# A minibinder against a Companilactobacillus PRD domain-containing protein

The starting design was a 65-residue, four-helix minibinder modelled against a PRD domain-containing protein from Companilactobacillus.

Target sequence: MQNKWDIPEISKIIKESKYPKGTLDILKYTLGEMHKRGIILTELQLTVLTNHLAEMVMRSRDNNPLDPVDEALFNGVSDKSLDLAKNITERIGNLAPSEPLVLSIHFENAIENN

Starting binder: MTREEAEELFERAAGRDQEALRELLELRREKREAVLILLSQYTASSRRSFERGRRIFREFLERQQ

Folding the sequences together gives this model.
């Protein structure tokens, strides 16, 4: 299991989120899935992702769905990034169709670190 | 893009300006981390996330000179 989420800023985001346990659980799951796929984040990318996951958990549990987005804007996202984002979104559950599109940008940008 | 243009885009994203989403997604390779910060501001659903995003953005801009 990856322990990079022990960075102080990451711990702060989790503790301050509306649903700390749910946020921690999904962060651990997401990092595991990224590790399987060889996706490596910078510290800034991890910080922004953690905040985004906390918001996704909140939107799911509070039944406050993300607004729709123009799907055509995401046509350039790789299948790898989108499939991972769908996996995470489905794991959280009760999220709008725009969620995997937005989340996929996080993974796409990490892959483009090459 | 100038610092002023980046700040203006950030504020438009915070207001969920639909053109801002298109503009931030076009900030590809050389602005990769800015895209994520701007996107997080566009999608923020809590005061805490708005405030965190603003702090991260200002720190990012300071490191860009």
């Amino acid at each position: 299991m990856q322990n990079k989420w022990d960075i102080p800023e990451i711990s702060k985001i989790i503790k301050e989120s509306k649903y700390p346990k749910g946020t921690l659980d999904i962060l651990k799951y997401t990092l595991g899935e990224m590790h399987k796929r060889g996706i490596i984040l910078t510290e800034l990318q991890l910080t922004v992702l953690t905040n985004h996951l906390a918001e996704m958990v909140m939107r799911s549990r509070d039944n406050n769905p993300l607004d729709p987005v123009d799907e055509a804007l995401f046509n350039g996202v790789s299948d790898k990034s989108l499939d991972l984002a769908k996996n995470i979104t489905e794991r959280i559950g009760n999220l709008a169709p725009s969620e995997p599109l937005v989340l996929s940008i996080h993974f796409e940008n990490a892959i483009e670190n090459n | 893009m100038t610092r002023e243009e980046a700040e203006e885009l950030f504020e438009r994203a915070a207001g969920r300006d639909q053109e801002a989403l298109r503009e931030l997604l076009e900030l590809r390779r050389e602005k990769r981390e800015a895209v994520l910060i701007l996107l997080s501001q566009y999608t923020a659903s809590s005061r805490r996330s708005f405030e965190r995003g603003r702090r991260i953005f200002r720190e990012f801009l300071e490191r860009q000179q």

Binder helices 2 and 3 laid L21, L25, L36 and L39 across a largely hydrophobic target surface that included V69, L73, F74, V102 and I105. The following loop and helix 4 met a more polar part of the target, around E9, E16, N51, E55 and R59.

All structures and outcomes here were predictions, untested by experiment. Each step applied one or more swaps to the baseline, the best binder so far.

## 1. F60->A

Binder F60, in helix 4, only grazed target L44. Relative to the baseline, F60->A was predicted to bind worse and was dropped. Alanine made no steady contact, and elsewhere binder R28 replaced R32 in packing against target N109. The aromatic ring may have mattered mainly as support for the binder's own fold.

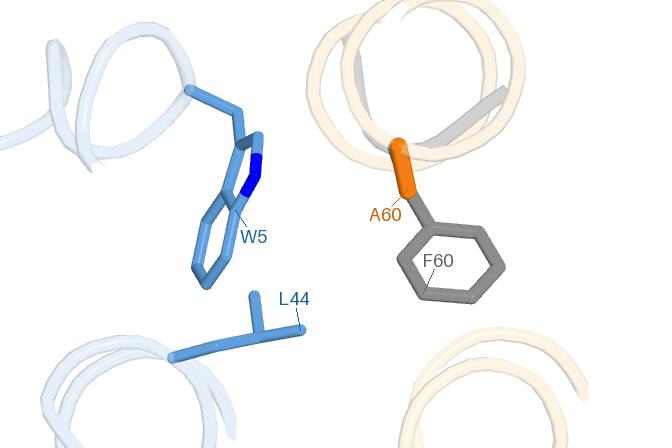
F60->A near target W5 and L44, with the old side chain gray, the new one orange and target residues blue. Dashes in these pictures mark polar contacts in a single prediction; a bond that most other predictions lack is treated as absent in the text.

## 2. R16->I

Binder R16, in a loop, formed a salt bridge with target D67. Predicted affinity after R16->I was greatly reduced, so arginine stayed. The complex could not be modelled reliably, leaving the cause uncertain, though a branched hydrophobic residue may have suited this loop poorly.

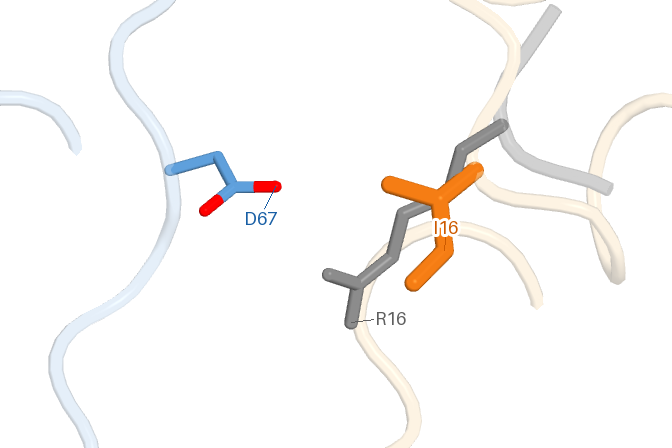
R16->I beside target D67.

## 3. E33->Q

Binder E33, in helix 3, rested against target L44. Put simply, E33->Q was predicted to make the binder stick far less tightly, and it was discarded. Glutamine still touched target L44, and the binder even gained packing on target I105 and H52. The contacts did not explain the loss; perhaps the negative charge mattered.

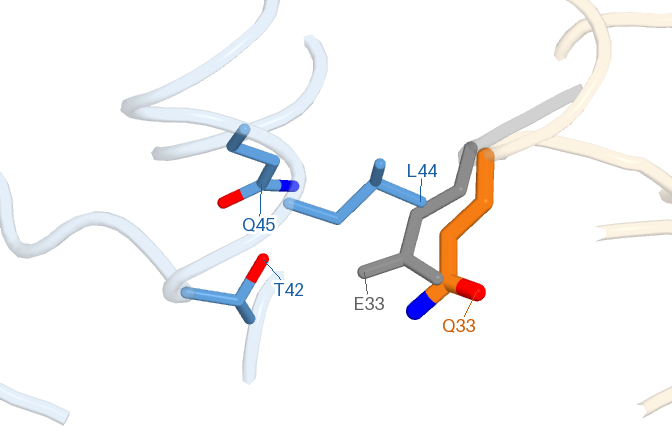
E33->Q with target T42, L44 and Q45.

## 4. T43->I

Binder T43, in helix 3, touched target L66 and V102 and made a backbone hydrogen bond to target R59. The computed verdict on T43->I was detrimental, and threonine remained. Isoleucine kept those contacts and added target H52, but binder S45 lost its hold on target R59, and binder S46 its backbone bond to target E55. The extra bulk may have displaced the neighboring loop.

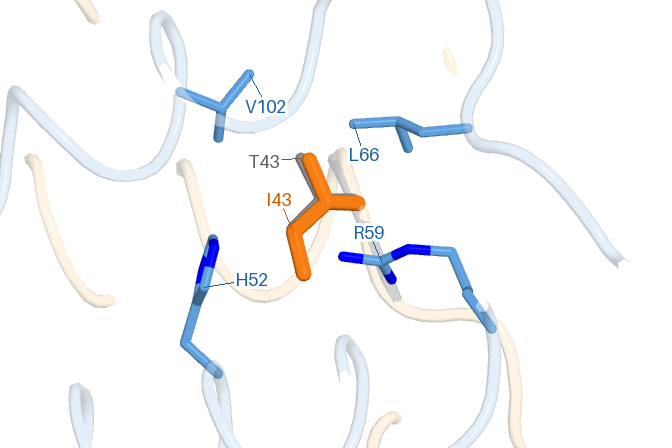
T43->I among target H52, R59, L66 and V102.

## 5. L21->E + R22->K + L39->V

In binder helix 2, L21 covered target V69 and L73, and R22 also leaned on that leucine. Binder L39, in helix 3, met target V102 and I105. Against the baseline, the combination was expected to bind far worse and was rejected. No dependable pose emerged. Placing a charge on a hydrophobic patch or shortening a packed leucine could have hurt, but neither was isolated.

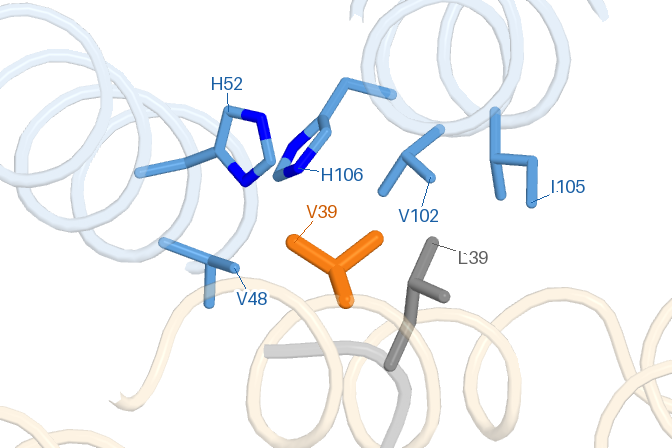
L39->V with target V48, H52, V102, I105 and H106.

## 6. L25->I + E33->M + R52->T

Binder L25 nestled against target L73, F74 and I105, and binder E33 against target L44. From helix 4, binder R52 touched target I13, paired with target E16 and hydrogen-bonded to target N51. Modelled affinity after these swaps fell sharply, and the baseline stood. The binder's placement became uncertain. Threonine lacked arginine's reach and charge, although any of the swaps could have been responsible.

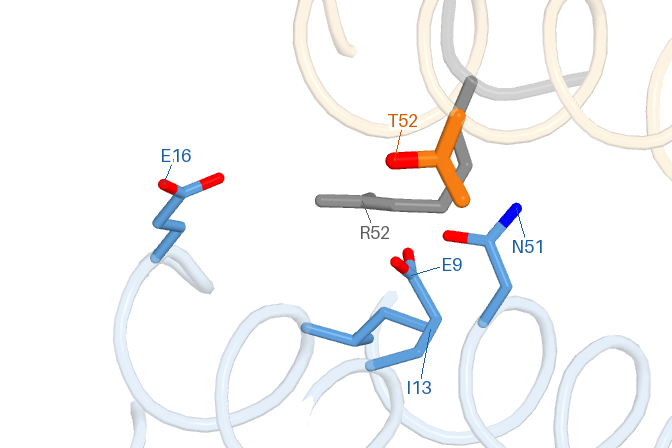
R52->T with target E9, I13, E16 and N51.

## 7. L21->H + L25->I + S46->A

Both binder leucines sat on the patch around target L73, while the binder's loop residue S46 hydrogen-bonded to target E55 and touched target M58. In short, this set was predicted to loosen binding greatly and was not kept. No trustworthy geometry resulted. Poorer hydrophobic fit and loss of the serine hydroxyl were both plausible causes.

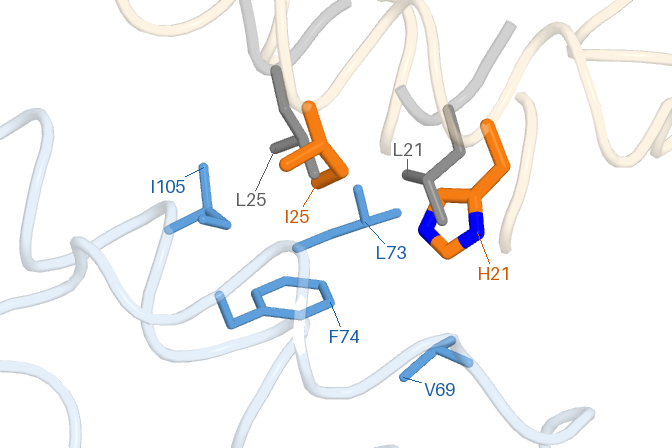
L25->I and L21->H against target V69, L73, F74 and I105.

## 8. S45->D

Binder S45, in the loop after helix 3, hydrogen-bonded to target R59 and, through its backbone, to target E55. S45->D was computed to be beneficial and entered the baseline. Aspartate kept the backbone bond and formed a salt bridge with target R59, which probably outweighed repulsion from nearby target E55. Elsewhere, binder S40 gained a hydrogen bond to target N51, and binder R52 a salt bridge with target E9.

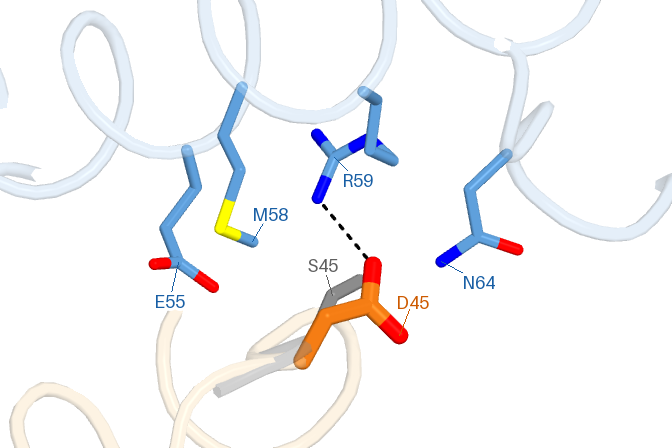
S45->D with target E55, M58, R59 and N64.

## 9. R29->K + S40->G + G53->M

In this baseline, binder R29 (helix 2) paired with target E112, binder S40 (helix 3) hydrogen-bonded to target N51, and binder G53 (helix 4) had no steady partner. Compared with that design, the variant was predicted to bind better, and all three swaps were carried forward. Binder K29 and G40 made no lasting contacts, but M53 reached target V48. That hydrophobic packing was a plausible source of the gain, though no swap was tried alone.

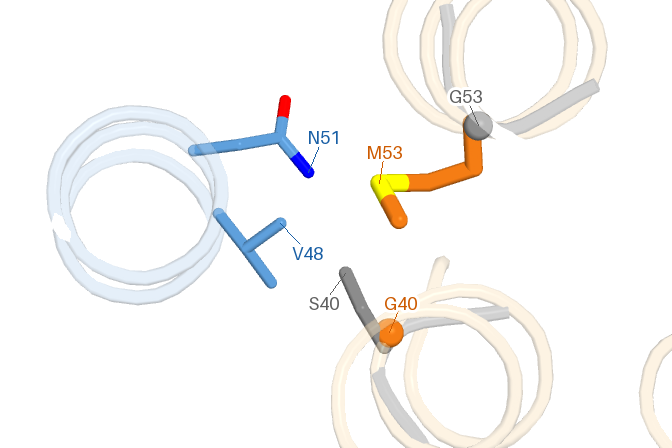
S40->G and G53->M near target V48 and N51.

## 10. L21->F + R32->S + L39->Y

Binder L21 and L39 lay on the hydrophobic surface, and R32, in helix 3, packed and hydrogen-bonded with target N109 and E112. Expected affinity after these swaps was much reduced, and they were dropped. Binder F21 added target F74, while Y39 reached target H106 and hydrogen-bonded to the backbone of target V102. However, binder S32 lost contact, L36 left target I105 and H106, and R16 parted from target D67. The larger rings may have crowded their neighbors, or arginine 32 may have been missed.

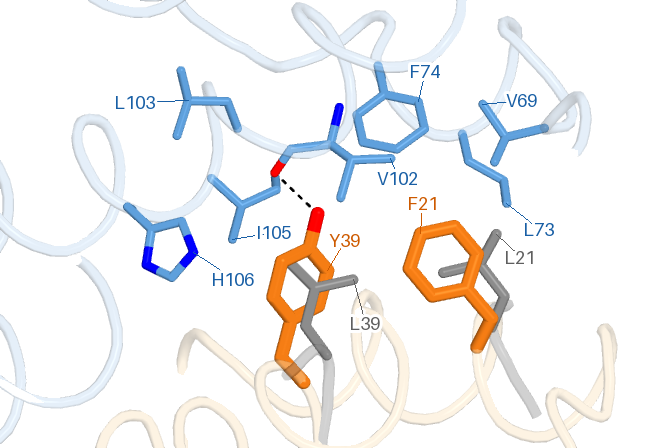
L39->Y and L21->F with target V69, L73, F74, V102, I105 and H106.

## 11. A44->Y + D45->Y + R48->Y

In the binder loop, A44 brushed target E55 and D45 paired with target R59; binder R48, in helix 4, hydrogen-bonded to the backbone of target E16. Simply put, the variant was predicted to stick about as before, so the baseline stayed. Binder Y45 packed against target M58, R59, D62 and N64 and hydrogen-bonded to that aspartate, perhaps offsetting the lost salt bridge. Binder Y48 kept only packing on target E16, and Y44 hardly engaged.

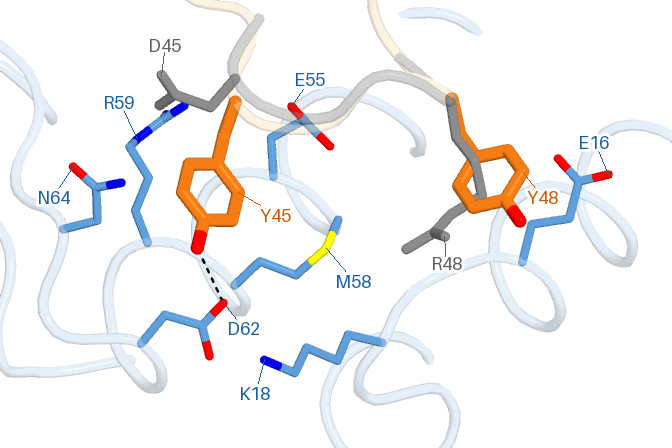
D45->Y and R48->Y with target E16, E55, M58, R59, D62 and N64.

## 12. A44->S

Binder A44 had only glancing contact with target E55. The modelled verdict on A44->S was beneficial, and it joined the baseline. Serine touched the same glutamate just as lightly, so the contacts offered no explanation. A small polar residue may have better suited the loop's shape or exposure to water.

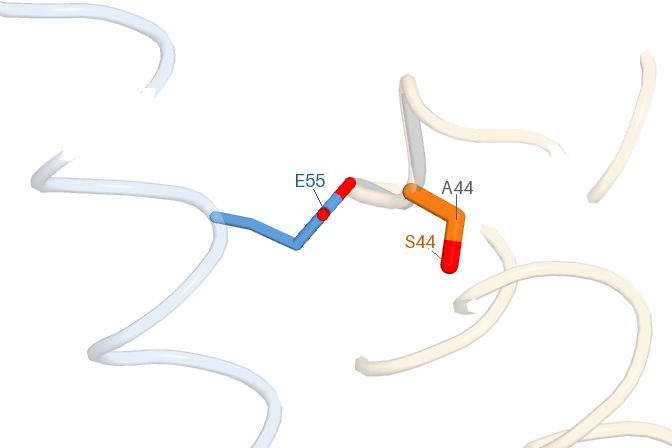
A44->S beside target E55.

## 13. R22->D + E33->L + R48->W

Binder R22, E33 and R48 contacted target L73, L44 and E16, respectively. Predicted affinity after these swaps dropped steeply, and none was retained. With no reliable pose, the cause stayed open. Removing both arginines may have weakened attraction to the target's acidic residues.

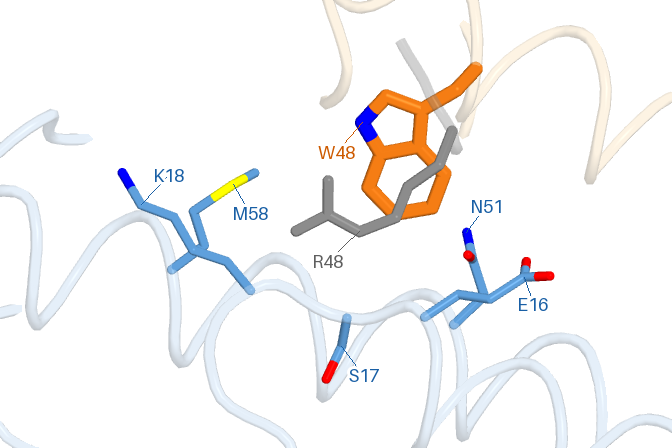
R48->W with target E16, S17, K18, N51 and M58.

## 14. A13->L

Binder A13, in helix 1, had no steady contact with the target. Relative to the baseline, A13->L was expected to bind worse and was set aside. Leucine made none either, but binder T43 lost target L66, while binder I37 and F60 settled against target L44. The added bulk may have shifted the helices.

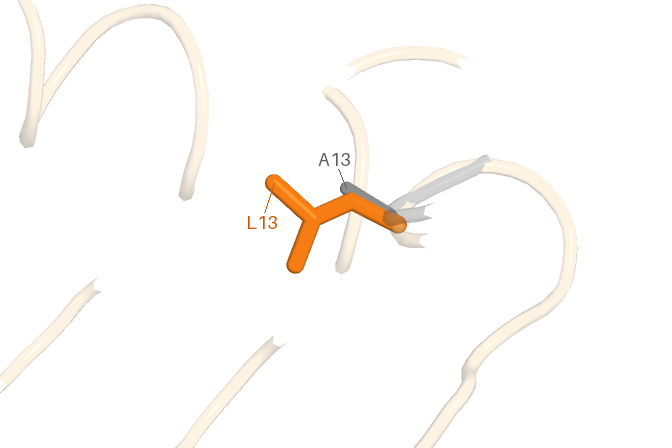
A13->L, with no target residue close enough to draw.

## 15. R3->E + S49->G + E62->D

Binder S49, in helix 4, hydrogen-bonded to target N51 and lay against target E55. Binder R3 (helix 1) and E62 (helix 4) had no regular target partners. In plain terms, the trio was predicted to make the binder stick much less tightly, and it was rejected. Glycine only skimmed the serine's former partners, and the other new residues stayed out of contact. Both the lost bond and weakened helices could have contributed.

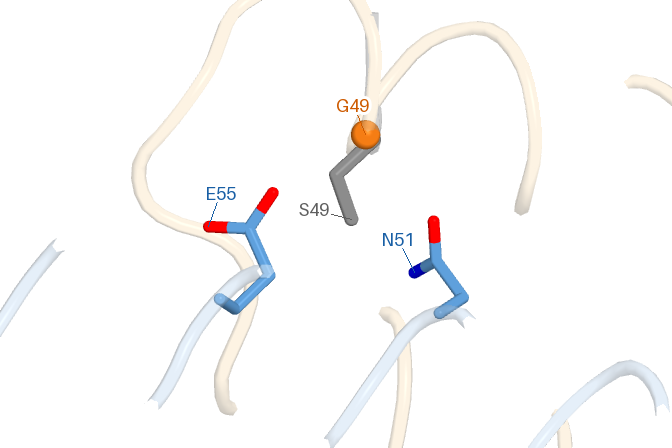
S49->G with target N51 and E55.

## 16. R16->K

Binder R16 still paired with target D67 but now also lay near the like-charged target R59. R16->K was computed to be roughly inconsequential, and the baseline was unchanged. Lysine made no steady contact, so the salt bridge appeared dispensable. Taken with step 2, this suggested that the loop preferred a flexible, positively charged residue.

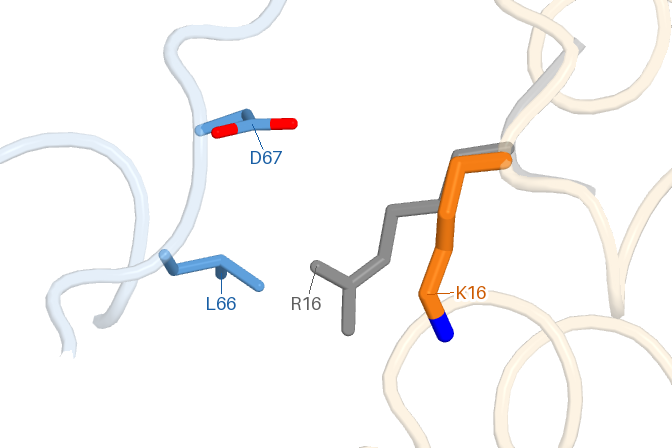
R16->K near target L66 and D67.

## 17. S49->G

This step changed only binder S49, the partner of target N51 and E55. Against the baseline, S49->G was predicted to bind worse, so serine stayed. The hydrogen bond again vanished, and glycine may also have loosened the helix. The loss was smaller than in step 15, suggesting that R3->E, E62->D or both had added harm without steadily touching the target.

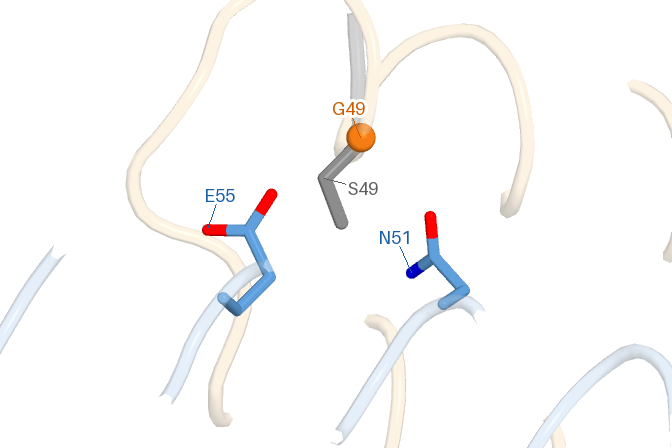
The single swap S49->G beside target N51 and E55.

## What this target wants from a binder

The best design came from step 12. It carried R29->K + S40->G + A44->S + S45->D + G53->M and was predicted to bind far better than the start, with a confidently modelled interface.

Final binder: MTREEAEELFERAAGRDQEALRELLELRKEKREAVLILLGQYTSDSRRSFERMRRIFREFLERQQ

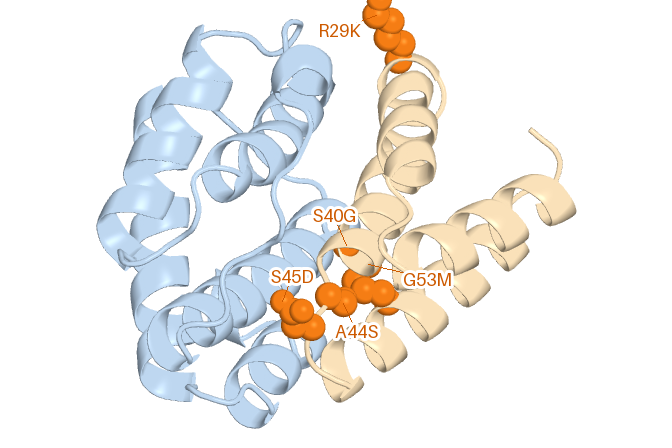
The final complex, with the target pale blue, the binder pale orange and side chains that differ from the start as orange spheres.

The predictions favored keeping leucines at binder positions 21, 25, 36 and 39 over the target surface around L73, V102 and I105. They also favored binder R32 against target N109 and E112, and binder R52 against target E16 and N51. The evidence there came from contacts and combined swaps, and L36 was never varied.

Around target N51, E55 and R59, they favored small polar binder residues: T43, S44, S46 and S49, with D45 pairing with the target's arginine. Tyrosines at binder 44, 45 and 48 were tolerated together. Binder M53 on target V48 was favored in company with K29 and G40, as was keeping glutamate at binder 33 and arginine or lysine at 16.

The predictions argued against isoleucine at binder 16 or 43, glutamine at 33 and glycine at 49. They also discouraged enlarging binder A13 or trimming F60, even though these residues had little or no contact with the target.